# A nanobody against a Lactobacillus PqqD family protein

The site on this Lactobacillus PqqD family protein poses a mixed chemical problem. Its β-strands offer backbone hydrogen bonds and aromatic rings, with lysines close by, so a binder has to cover greasy surface while accommodating charge. All structures here are computed, and every statement about binding is a prediction drawn from a modelled interface, not a measurement.

Target: MNFNSKLIKNPMYKIRSFNDQKYLFSSTKAYKINQTAAFVWDELSKSPTYDKLYTALIEEYKNTDQKILRDDLEALINTYIKIGAVMALGD

Starting nanobody: DVQLVESGGGLVHPGGSLRLSCAASGRTSSYNQYGWFRQAPGKDREFVAAIRWSSGSTYYADSVQGRFTISRDNDKNSVYLQMNSLKPEDTAVYYCAAIREYYDGKDLILEFYWGRGTQVTVSS

Co-folded model of the target and the binder:
Amino acid sequence: MNFNSKLIKNPMYKIRSFNDQKYLFSSTKAYKINQTAAFVWDELSKSPTYDKLYTALIEEYKNTDQKILRDDLEALINTYIKIGAVMALGD
Amino acid sequence: DVQLVESGGGLVHPGGSLRLSCAASGRTSSYNQYGWFRQAPGKDREFVAAIRWSSGSTYYADSVQGRFTISRDNDKNSVYLQMNSLKPEDTAVYYCAAIREYYDGKDLILEFYWGRGTQVTVSS
């Protein structure tokens, strides 16, 4: 993953609650997300680079092993790109 | 595929009641939840209530808890929303949804099939 590429949200995706759980909704599907995924989604509103996003994540979750946060963030962003919720722009 | 037909919407005064119905037909066997969502003018569609078909377990948005009741009738493949103590804020198009729950790897996904909606207007 290019750490200097900007990550842009697809405006058709939104976080909503359903059955006391948080989901990332498209028009026809919803994907269950946890608190960390919701935090990352909110930070993506700033169109950050991956590096800036990772910096925000480690600052928010200081009590979690940084390797765990890095692995989880990479998997999450790859999933968001796969489902069309996020696009990586640039080189 | 599944087809959903909503009915029971209308105009009602504040404090009044309405009962919405949603008749499901076609390929219903894959869907294990049904629900109601609503969309007011200029706002995003929001969750109202849901029911798991097999267990009858129900879930409600905080804004309608205690005023709205979702129920089902297995024989008629139908879902109902009893709406009591209606407020102007409840004015919206109400959509029935059939919900398919599945995993794609470790990710839990809900797939929604929407009805056409029925208008509810709460006005003096």

Numbering is sequential along each chain rather than by an antibody scheme. All mutations are in the binder, and each mutant is built on and compared with the current lead, initially the starting nanobody.

## The CDR3 strand and its neighbours

At the start, binder Leu108, Leu110 and Phe112 pair backbone to backbone with target Lys32, Ala30 and Thr28, respectively. Binder Gln33, Phe37, Phe47, Ala50, Ile99 and Leu110 surround target Phe18.

Relative to the current lead, Y59K+L108T+F112P leaves the predicted association about the same and is not kept. Binder Lys59 still touches target Asn19 and adds a salt bridge to target Asp20, while Thr108 preserves the pairing with target Lys32. Pro112, which has no backbone NH, gives up the hydrogen bond to target Thr28 and most of the phenylalanine's packing. Binder Trp114 also loses its bond to target Ser27. Gains and losses may cancel.

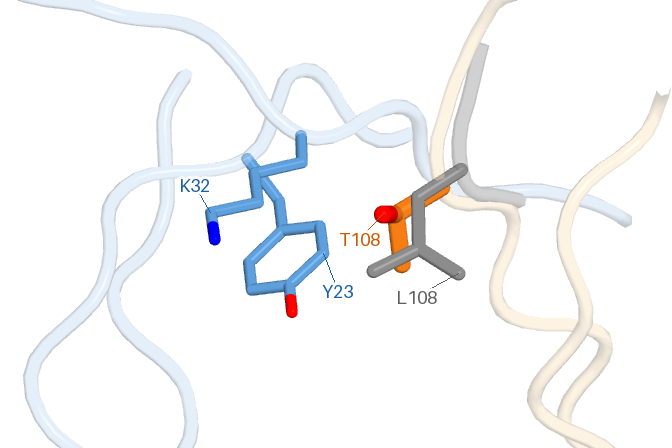
L108T beside target Tyr23 and Lys32, with the old side chain gray, the new one orange and target residues blue. Here and below, any dashes link polar atoms that lie close in one sampled model; the discussion ignores those that don't recur across predictions.

For L110R+F112D, predicted binding is greatly diminished, and no reliable pose emerges. In the lead, binder Leu110 lies against target Phe18, Tyr23 and Ala30, and Phe112 against target Phe25 and residues 28–30. Burying two charges on this largely nonpolar surface is probably costly.

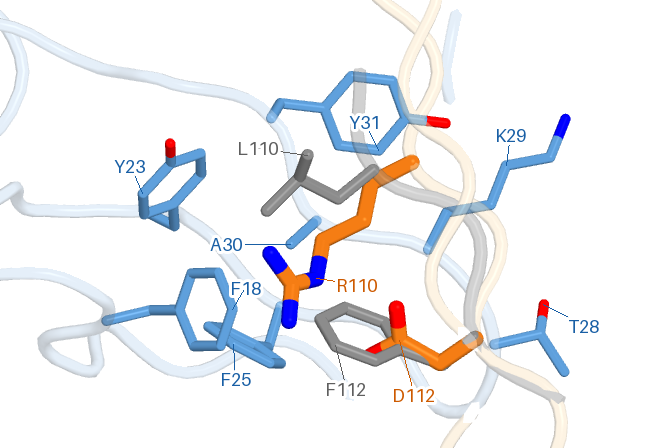
L110R+F112D laid onto the lead's pose, among target Phe18, Tyr23, Phe25 and Ala30.

Q33L+L108W+F112T appears strongly detrimental to modelled binding, with the binder's placement uncertain. Leucine cannot make binder Gln33's hydrogen bond to target Asn19, tryptophan adds bulk beside target Lys32, and threonine offers target Phe25 less surface. Any of these could contribute.

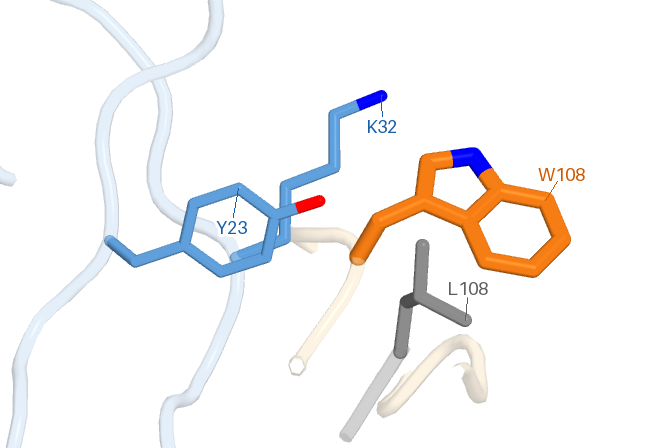
L108W laid onto the lead's pose, near target Tyr23 and Lys32.

With L110W+F112Q, the binder is expected to bind less readily, and its pose is again unresolved. Tryptophan is hydrophobic but may be too large for the space between target Phe18 and Tyr23, while glutamine brings a polar amide toward target Phe25.

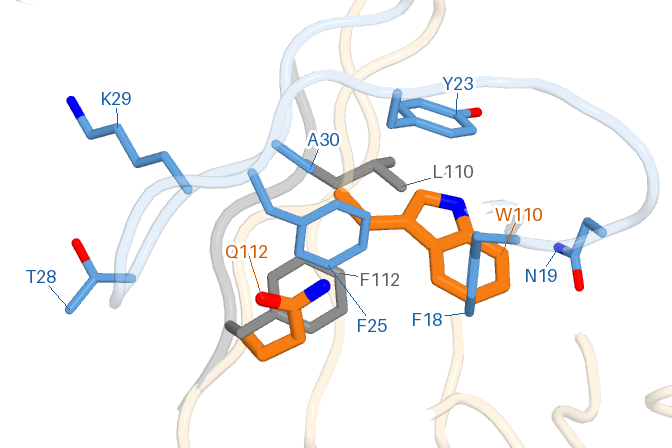
L110W+F112Q laid onto the lead's pose, with target Phe18, Tyr23 and Phe25.

Predicted affinity for I99L+L108I+I109Y is sharply down. In the lead, these positions touch target Phe18, Lys32 and the Lys29/Tyr31 pair, respectively. Two mutations merely move a branch and one adds a ring, so shape may be at issue, but there is no dependable model to show how.

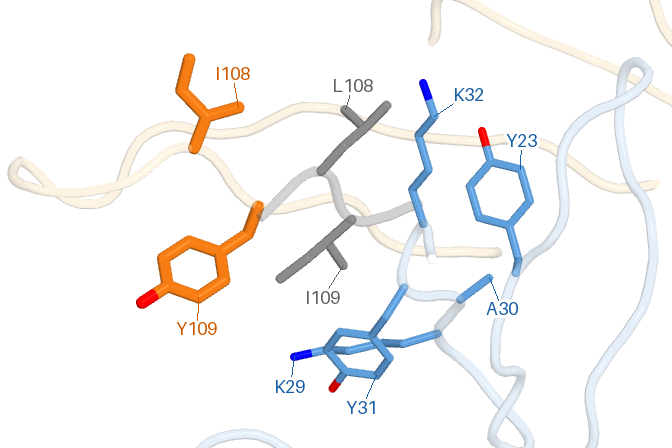
I109Y+L108I laid onto the lead's pose, along target Lys29, Tyr31 and Lys32.

Y102R+L110M greatly weakens the predicted association and yields no trustworthy complex. Binder Tyr102 only grazes target Lys29, and an arginine there may repel it. Methionine at 110 stays nonpolar but lacks leucine's branched shape, and the two effects cannot be separated.

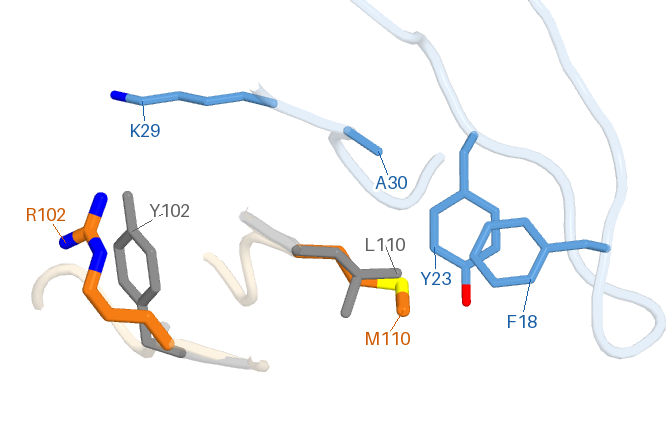
L110M+Y102R near target Phe18, Tyr23, Lys29 and Ala30.

For I109T, modelled binding is diminished and the pose is uncertain. Binder Ile109 rests on target Lys29 and Tyr31. Threonine keeps the β-branch but offers less hydrocarbon, which may matter in this background. The starting nanobody remains the lead.

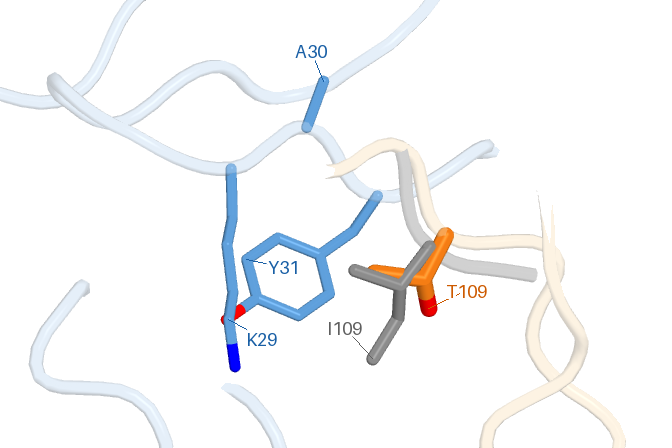
I109T beside target Lys29, Ala30 and Tyr31.

## The Tyr31–Lys29 face and the CDR2 edge

D107L+E111H appears beneficial to predicted binding and becomes the current lead. Binder Asp107 has no persistent contact, whereas Leu107 lies against target Tyr31. His111 keeps the glutamate's contact with target Lys29 and adds target Thr28, and binder Asp44 gains a salt bridge to target Arg16. Covering the tyrosine ring is a plausible source of the gain, though neither mutation is tested alone.

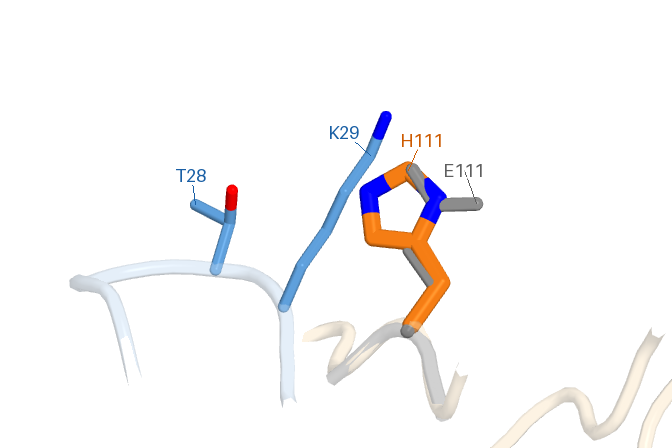
E111H beside target Thr28 and Lys29.

With Y59L, the binder is predicted to bind less readily, so Tyr59 stays. Both side chains touch target Asn19, and the contacts do not explain the drop.

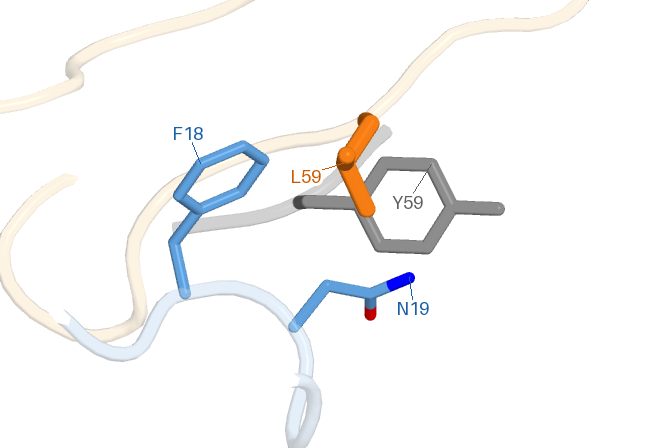
Y59L near target Phe18 and Asn19.

Expected affinity for L107T is down. Binder Thr107 trades the packing against target Tyr31 for a hydrogen bond to the backbone of target Lys32, and binder Ile109 loses touch with target Lys29. This suggests that the new bond does not repay the lost nonpolar contact, and Leu107 is retained.

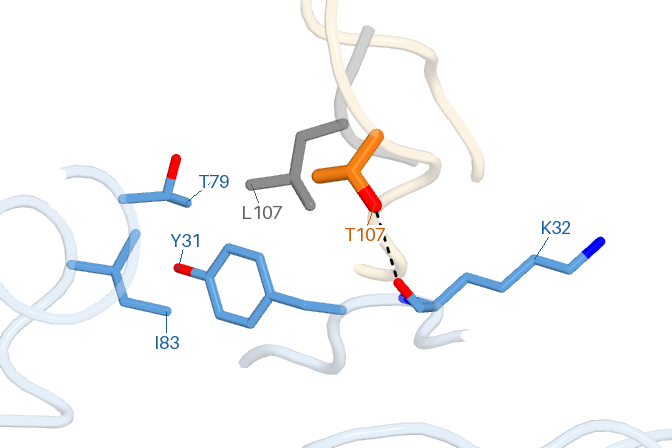
L107T near target Tyr31, Lys32, Thr79 and Ile83.

Relative to the current lead, Q33L+K106D+H111D hardly alters the predicted association and is set aside. Binder Asp111 forms a salt bridge with target Lys29 but leaves target Thr28, and Ile109 slips off that lysine. Leu33 loses the glutamine's contacts with target Phe18 and Asn19, while position 106 has no lasting contact either way. The salt bridge may offset the losses.

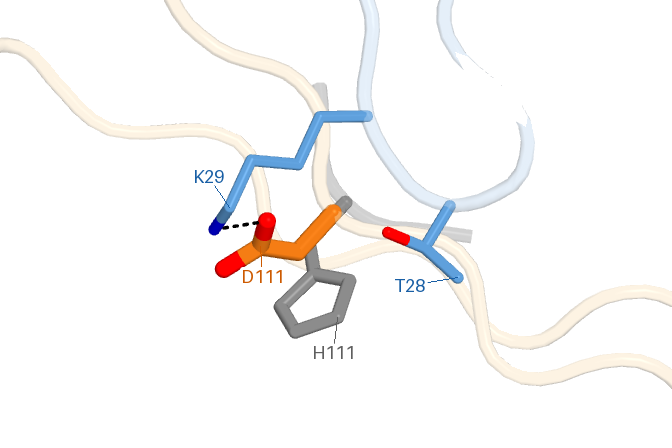
H111D beside target Thr28 and Lys29.

For L108I, modelled binding is preserved, and the lead is unchanged. Isoleucine keeps both the backbone pairing and the packing with target Lys32, as expected of a contact that relies largely on the main chain. Binder Leu107 picks up target Thr79 while Ile109 lets go of target Lys29.

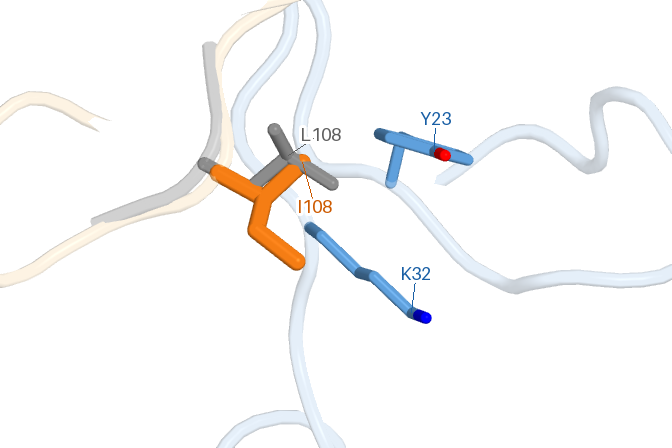
L108I beside target Tyr23 and Lys32.

## The rim and the surroundings of Lys29

S30I+S57R+I109T appears beneficial to predicted binding, and all three mutations pass into the lead. Binder positions 30 and 57 make no sustained contact before or after, and Thr109 keeps target Tyr31 but loses Lys29. The contacts do not account for the gain. Since I109T alone is unfavorable in the starting nanobody, either its effect depends on context or the other mutations outweigh it.

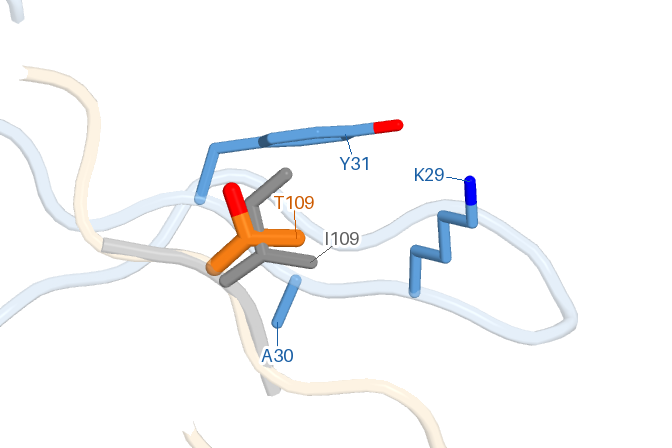
I109T with target Lys29, Ala30 and Tyr31.

With T109I+H111D, the binder is expected to bind much as before, and the lead stands. Binder Ile109 touches target Tyr31 just as threonine does. Asp111 again trades target Thr28 for a salt bridge to target Lys29, which also gains a hydrogen bond from binder Tyr102. The added polar contacts bring no evident net benefit, perhaps because an exposed lysine is already well solvated.

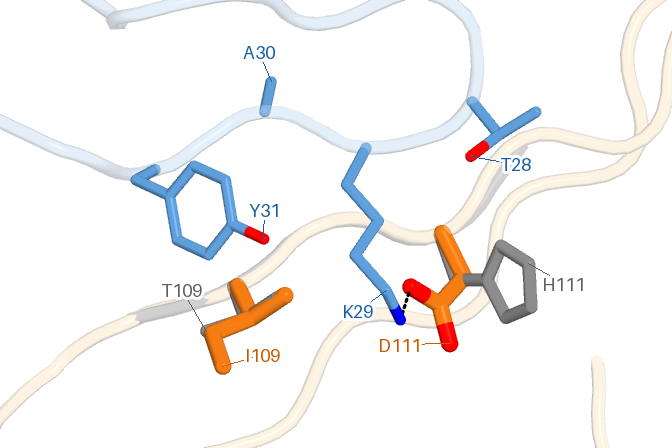
T109I+H111D along target Thr28, Lys29 and Tyr31.

Predicted affinity for Y102E is up, and this mutant becomes the lead. Binder Tyr102 only brushes target Lys29, and Glu102 holds no stable contact, although Thr109 now reaches that lysine. Longer-range attraction to the positive charge is one possible reason, and would fit the poor showing of the mutant carrying Arg102.

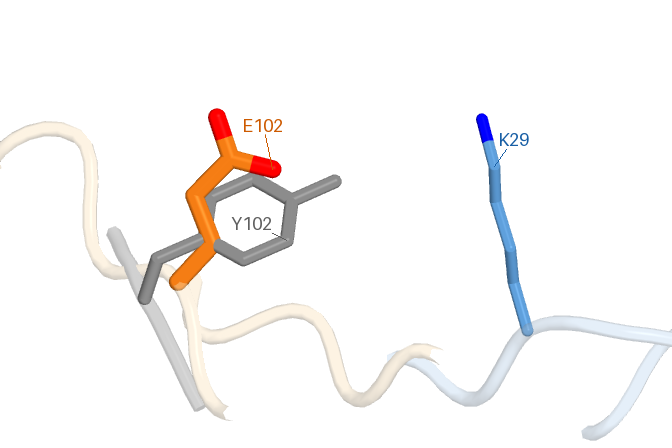
Y102E near target Lys29.

Y59N+L107M+H111Q greatly weakens the predicted association and is dropped. Binder Asn59 adds a hydrogen bond to target Asn19, Met107 touches target Thr79 as well as Tyr31, and Gln111 stays against target Lys29. These contacts do not explain the loss, and no single mutation can be blamed.

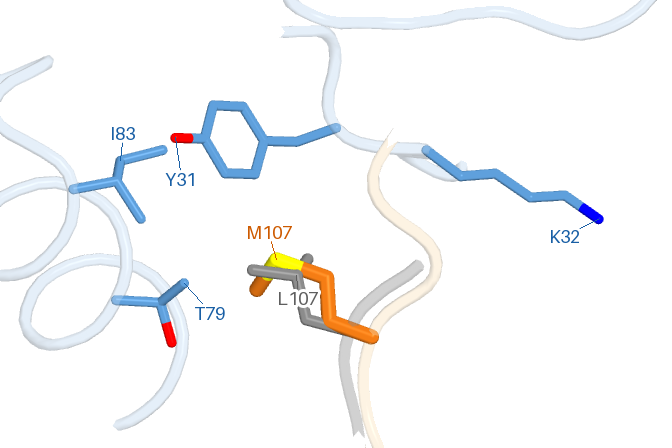
L107M near target Tyr31, Lys32, Thr79 and Ile83.

## What the site favors

The best design overall carries S30I+S57R+Y102E+D107L+I109T+E111H. It is predicted to bind far better than the starting nanobody, and its interface is modelled with confidence.

Final nanobody: DVQLVESGGGLVHPGGSLRLSCAASGRTSIYNQYGWFRQAPGKDREFVAAIRWSSGRTYYADSVQGRFTISRDNDKNSVYLQMNSLKPEDTAVYYCAAIREEYDGKLLTLHFYWGRGTQVTVSS

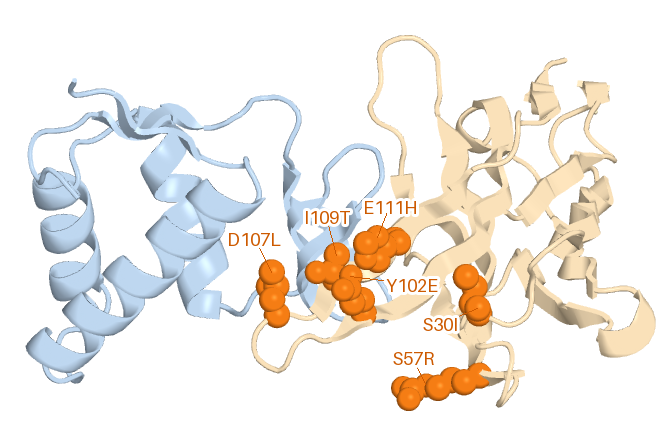
The final complex, with the target pale blue, the binder pale orange and side chains that differ from the start as orange spheres.

The predictions favor a CDR3 that pairs with the target strand through binder positions 108, 110 and 112. Position 108 accepts isoleucine, and threonine in combination. Leucine is the safest choice at 110, where every replacement fares worse, though always alongside another mutation. Phe112 covers target Phe25, and mutants with a polar residue there do poorly, although one with proline breaks even.

Binder Gln33, Phe37, Phe47, Ala50 and Ile99 supply a mostly nonpolar cradle for target Phe18. Asp44 pairs with target Lys14 and Arg16, and Trp114 bonds to the backbone of target Ser27. At target Asn19, binder Tyr59 is preferred over leucine.

On the other face of the strand, the models favor leucine at 107 against target Tyr31 and, depending on background, threonine or isoleucine at 109. Near target Lys29 they favor glutamate at 102 and accept histidine or aspartate at 111. They argue against charge or extra bulk at 110, trading the packing at 107 for a hydrogen bond, and assuming that an added polar contact will raise the predicted affinity.